Biochemist: Our target is holo-[acyl-carrier-protein] synthase from Lactobacillales. The site is largely helical, with aromatic side chains flanked by charged residues and a loop.

The target sequence is: MIIGLGSDIVEIGRIKQAVERNPRFVSKVLTADELSVYETFSNDVRWYEYVAGRWAAKEAFSKAYGTGISSHLHFHDIEVANDDQGKPYIRSSKLTDQVHLTISHTAHYATATVIIEAL

The starting minibinder, 93 residues long, is: NPDDEGIIERAYAFLQSPRFGFALSFLVDLAADEPLSEEEVDARLEEFAELIQAGVDAASEAGASTEDELEAHVAKPFGSPDLAHMFVIHLLS

Structural biologist: Every structure and outcome here comes from a model's prediction of the interface, and nothing is measured in a lab. Each candidate is made from the best design so far, the incumbent, and compared with it.

Biochemist: What does E38S do in the binder's third helix?

Structural biologist: It ranks level with the start, which stays the incumbent. The glutamate only grazes target H72, H74 and K94, and serine still grazes H74, so little is lost.

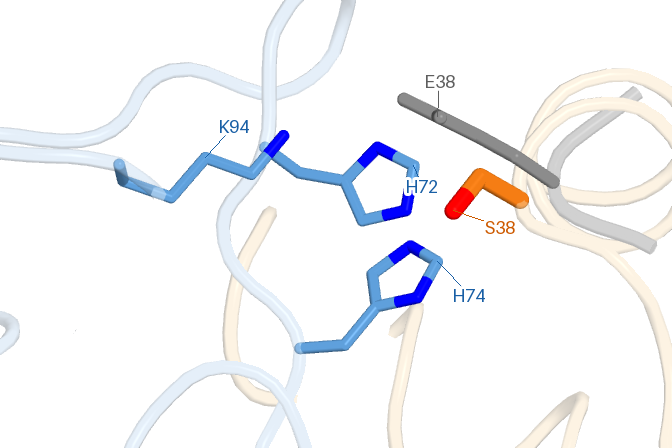
E38S near target H72, H74 and K94, with the old side chain gray, the new one orange and target residues blue. These views use one predicted model apiece and draw its polar contacts as dashes; the text follows the consensus of the predictions, so the two can differ.

Biochemist: And E67Q, in helix 4?

Structural biologist: The prediction hardly moves, so E67 stays. Its salt bridge to target R14 becomes a hydrogen bond, suggesting that a neutral polar partner serves about as well there.

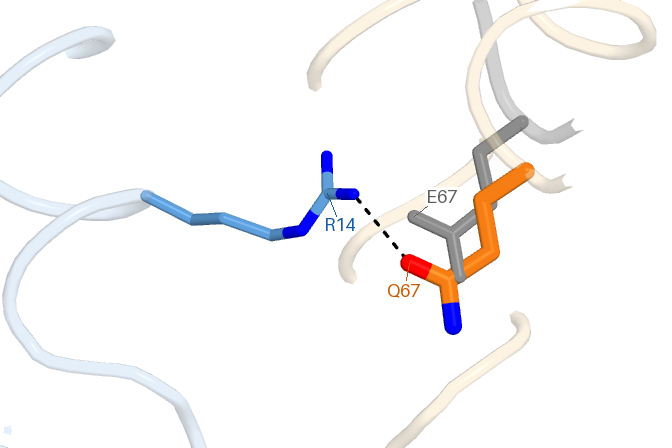
E67Q beside target R14.

Biochemist: How about A31S, in helix 2?

Structural biologist: It scores about the same and is set aside. Alanine and serine both merely brush target R24, and the added hydroxyl finds no steady partner on the target.

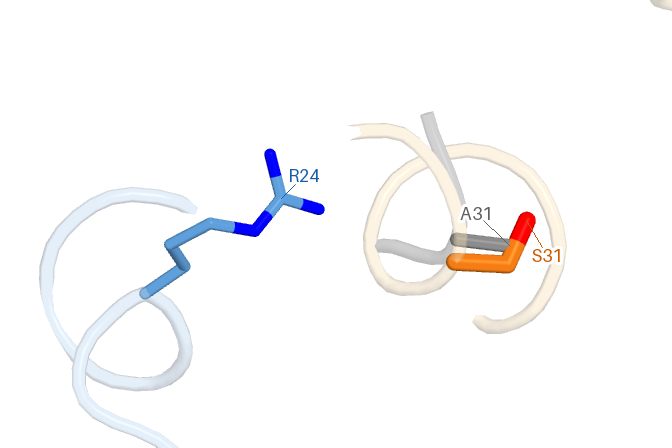
A31S beside target R24.

Biochemist: What if L92G removes a side chain from helix 5?

Structural biologist: The ranking is essentially unchanged, and L92 stays. Leucine rests against target R14, whereas glycine only skims target I9, so that packing seems dispensable.

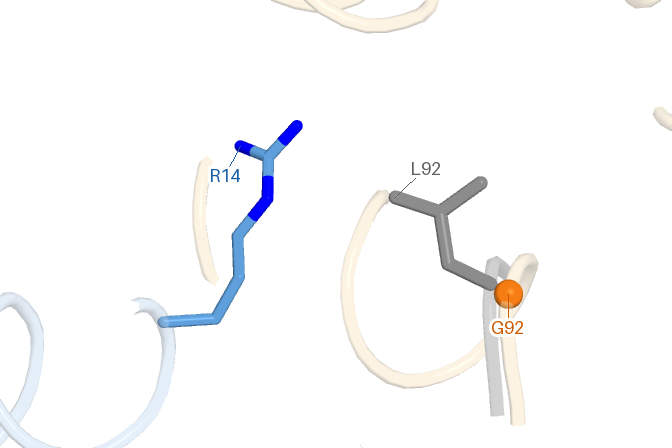
L92G with target R14.

Biochemist: L45K puts a charge into helix 3. How does it fare?

Structural biologist: It scores above the start and becomes the incumbent. Leucine scarcely reaches target H72, while lysine donates a hydrogen bond to the backbone of target S71. Its long, flexible chain and amine tip probably suit this loop's available carbonyl.

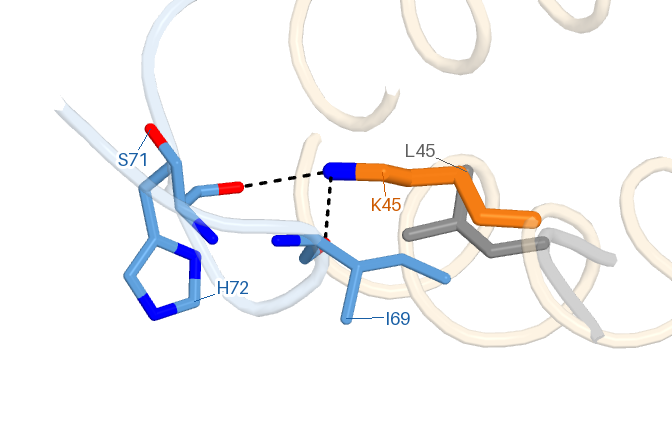
L45K with target I69, S71 and H72.

Biochemist: What about the aromatic mutation A31F?

Structural biologist: That candidate ranks lower and is dropped. The ring makes only glancing contact with target N22 and R24, and binder D29 loses a backbone hydrogen bond to target K28. The bulk may disturb helix 2, though L92G loses that same bond without penalty.

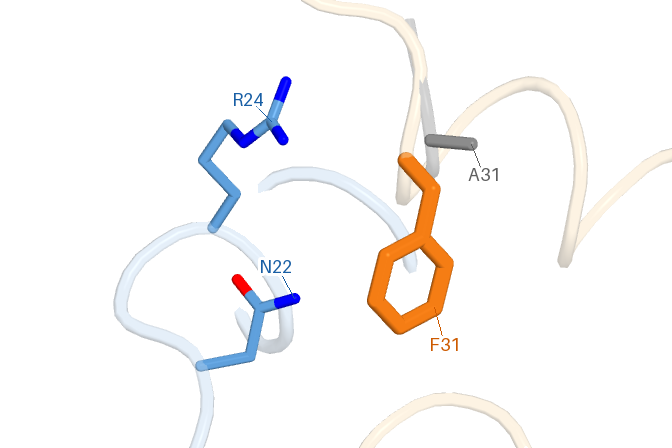
A31F near target N22 and R24.

Biochemist: And S93A, at the binder's C-terminus?

Structural biologist: The modelled interaction gets weaker, so serine stays. Alanine still lies against target E59 and gains a backbone hydrogen bond to target K63, but the bond to target W55 disappears. The serine hydroxyl appears to be worth more than its replacement contact.

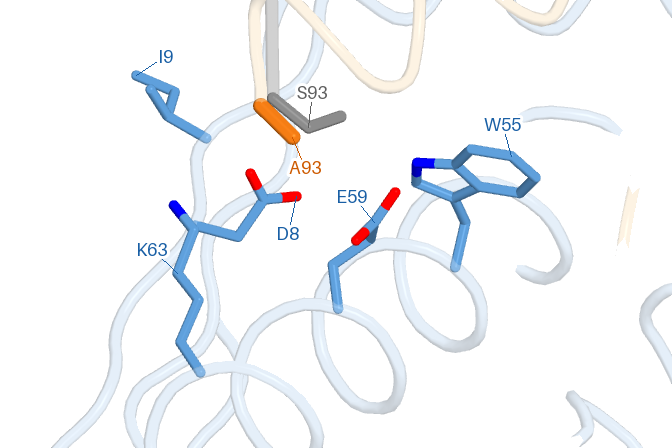
S93A with target D8, I9, W55, E59 and K63.

Biochemist: What happens with K45A?

Structural biologist: It comes out behind in the prediction, and K45 is retained. Alanine loses the bond to target S71 and has no steady contact. With leucine also ranking below lysine, the polar tip looks like the useful part.

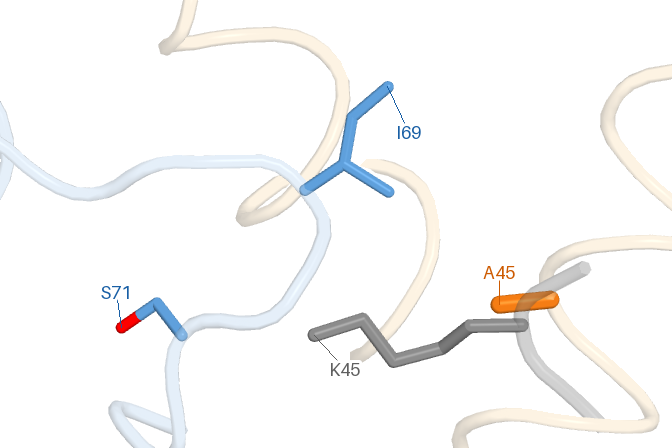
K45A near target I69 and S71.

Biochemist: H90F exchanges one ring for another in helix 5. What follows?

Structural biologist: It scores below the incumbent, which keeps H90. Both rings nestle against target W55 and F75, but only histidine hydrogen-bonds to target E59. Phenylalanine leaves a nonpolar edge against that carboxylate, a plausible cost.

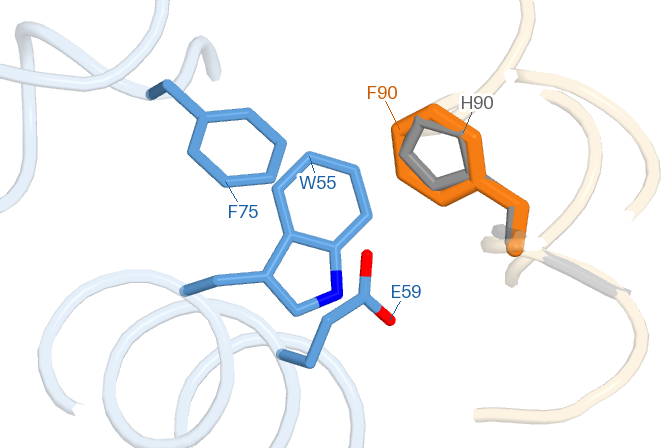
H90F among target W55, E59 and F75.

Biochemist: And H85W, on the same helix?

Structural biologist: Roughly a tie, so H85 stays. Tryptophan covers target Q17, A18 and R21 as histidine does, but lacks its hydrogen bond to R21. This surface seems to accept either ring.

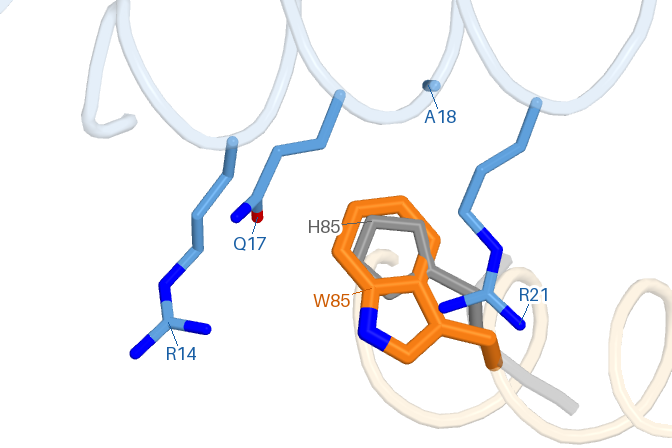
H85W with target R14, Q17, A18 and R21.

Biochemist: What does M86V do next door?

Structural biologist: The modelled interaction gets stronger, and V86 joins K45 in the incumbent. Methionine touches target A18 and F25, while valine keeps only F25. However, binder L30 now meets target F25 and binder I89 meets target I15, although binder D29 and H85 each give up a contact. The compact side chain may let its hydrophobic neighbours settle closer.

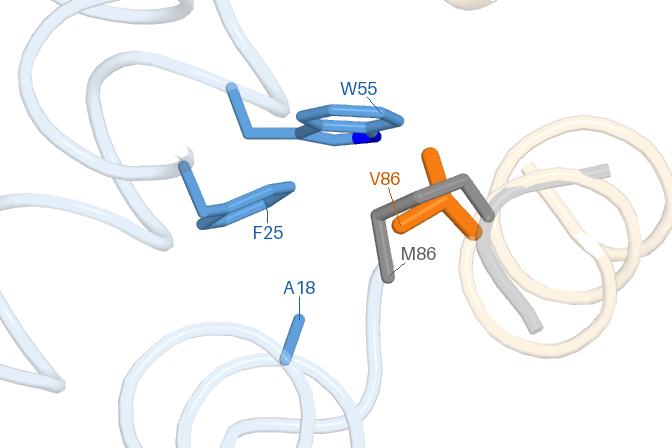
M86V with target A18, F25 and W55.

Biochemist: How does H90W compare?

Structural biologist: It ranks lower and is discarded. Tryptophan contacts target W55, E59 and F75, but despite its NH group it makes no hydrogen bond to E59. Binder F22 also loses its hold on target E59, S62 and I78. Both replacements thus lack histidine's bond, and this one may add crowding.

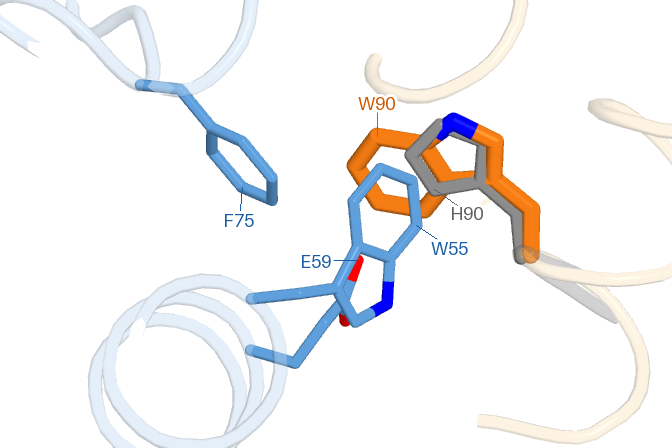
H90W among target W55, E59 and F75.

Biochemist: What about the branched side chain of A31V?

Structural biologist: It scores on a par with the incumbent, which stands. A faint contact with target R24 becomes a backbone hydrogen bond, while binder D29 trades its salt bridge with target K28 for a backbone bond. These shifts may cancel.

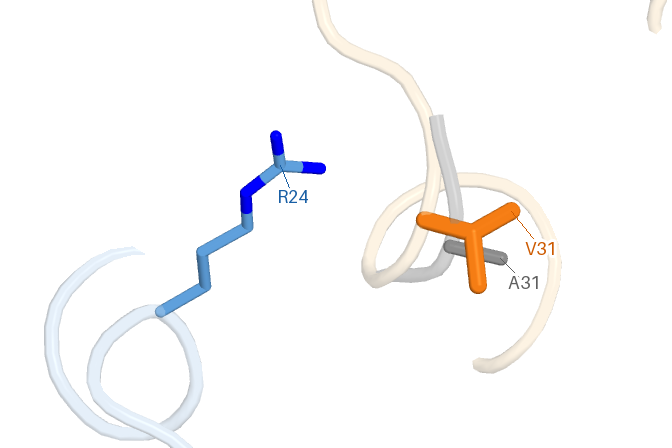
A31V beside target R24.

Biochemist: And S25N, in the binder's second helix?

Structural biologist: This candidate comes out ahead in the prediction and becomes the incumbent. Serine hardly reaches the target loop, whereas asparagine hydrogen-bonds to the backbone of target S71 and L73 and leans on H74. The longer amide, both donor and acceptor, probably bridges the gap. Binder E38 also gains a hydrogen bond to target H74, while binder D29 loses its salt bridge.

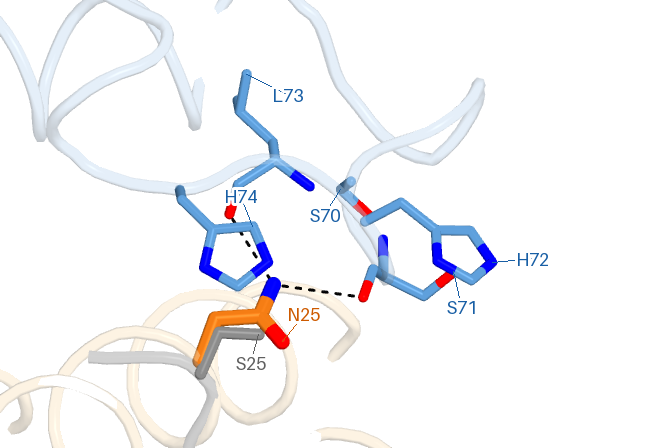
S25N along target S70, S71, H72, L73 and H74.

Biochemist: F22L keeps a hydrophobic residue on that helix. What is the result?

Structural biologist: It scores below the incumbent, so F22 stays. Phenylalanine fits among target K58, E59, S62, L73, H74, F75 and I78, but leucine retains only L73 and F75. The broad, flat ring apparently fills space that leucine cannot.

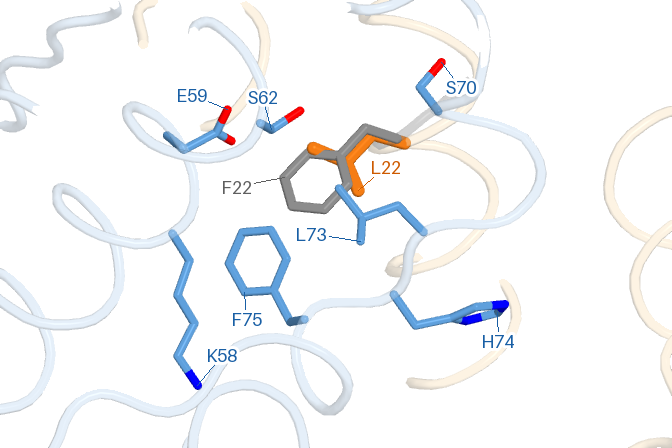
F22L with target K58, E59, S62, L73, H74 and F75.

Biochemist: And F26W, a turn further along?

Structural biologist: The modelled interaction weakens, and F26 is kept. Phenylalanine sits against target F25, K28, V29, W55 and F75. Of these, tryptophan keeps only F75, moving toward target E59, S62 and H74 and bonding to the L73 backbone. Binder F22 meanwhile loses target K58, E59 and F75. The larger ring probably fails to fit and displaces its neighbour.

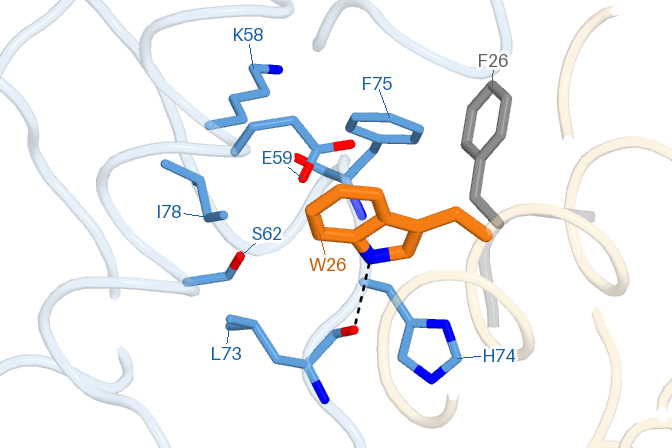
F26W with target E59, S62, L73, H74 and F75.

Biochemist: What does A32E do in the loop after helix 2?

Structural biologist: It ranks about equal and is not adopted. The backbone hydrogen bond switches from target R24 to K28, but the new carboxylate forms no salt bridge with either.

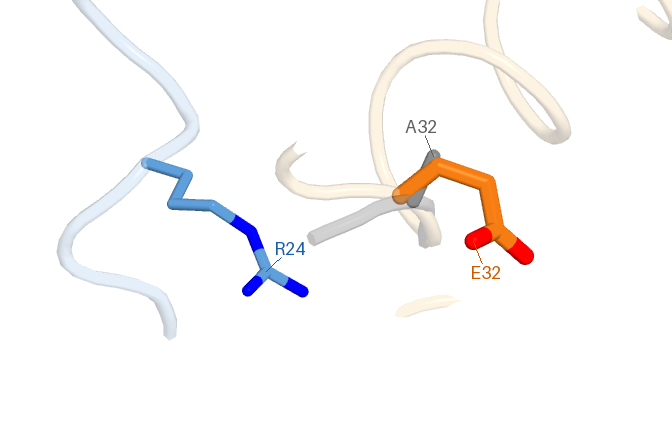
A32E near target R24.

Biochemist: And the charge reversal E50R, in helix 3?

Structural biologist: There is no appreciable change, so E50 stays. Neither side chain makes lasting contact with the target, which probably explains the indifference.

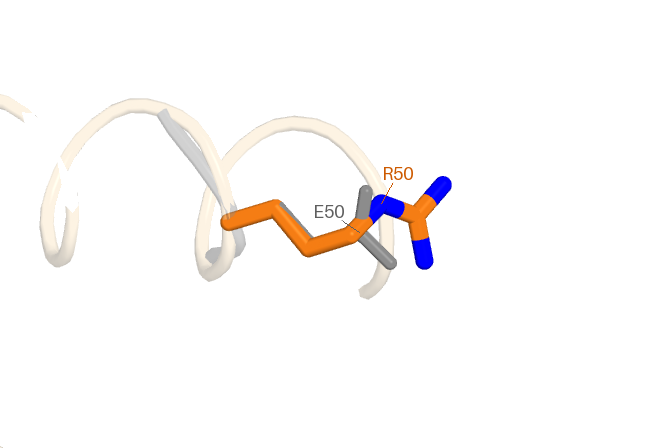
E50R, with no target residue close enough to be drawn.

Biochemist: How does A31Q fare?

Structural biologist: It comes out even, leaving the incumbent in place. The light touch on target R24 becomes a backbone hydrogen bond, while binder E38 loses its bond to target H74. As with valine, that backbone bond brings no net gain.

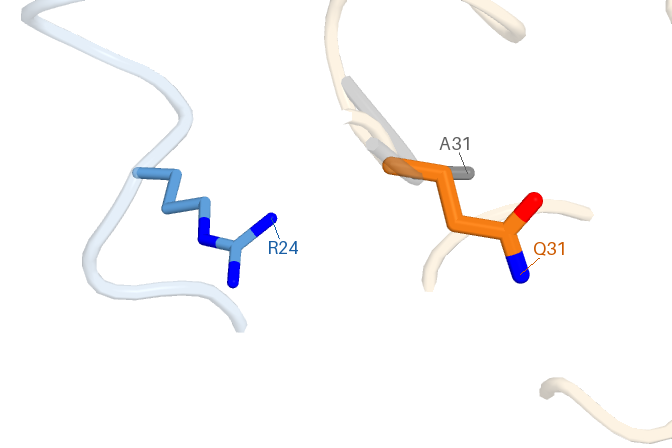
A31Q beside target R24.

Biochemist: Which design is best overall?

Structural biologist: The one carrying L45K, M86V and S25N. It ranks far higher than the start, and its interface is predicted with confidence.

Its sequence is: NPDDEGIIERAYAFLQSPRFGFALNFLVDLAADEPLSEEEVDARKEEFAELIQAGVDAASEAGASTEDELEAHVAKPFGSPDLAHVFVIHLLS

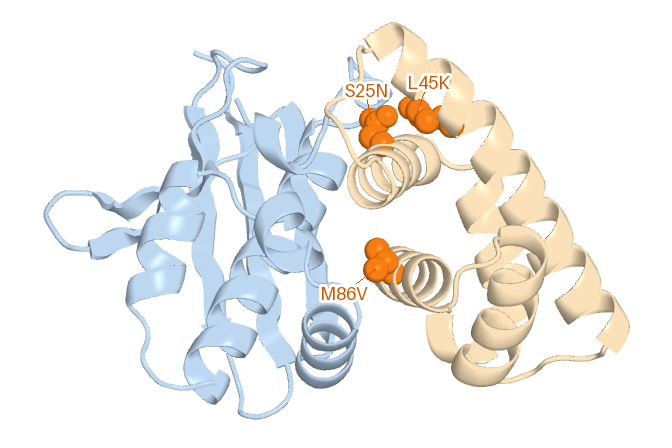
The whole final complex, with the target pale blue, the binder pale orange and the S25N, L45K and M86V side chains as orange spheres.

Biochemist: So what does this target want from a binder?

Structural biologist: The predictions favor a closely fitted aromatic core, with binder F22 between the target's K58 to S62 helix and its L73 to F75 stretch, and binder F26 against target F25, V29 and W55. Histidine suits binder position 90, combining ring packing with a hydrogen bond to target E59. At binder position 86, compact valine is preferred to methionine, with binder L30 and I89 completing the hydrophobic surface.

Around that core, they favor polar groups that reach a partner: binder N25 and K45 for the target loop's backbone around S71, and binder S93 for target W55. Binder positions 32, 38, 50, 67, 85 and 92 tolerate the mutations tried, without benefit.

On the binder, they argue against shrinking F22, enlarging F26, putting phenylalanine at 31, or giving up the side-chain hydrogen bonds at 45, 90 and 93.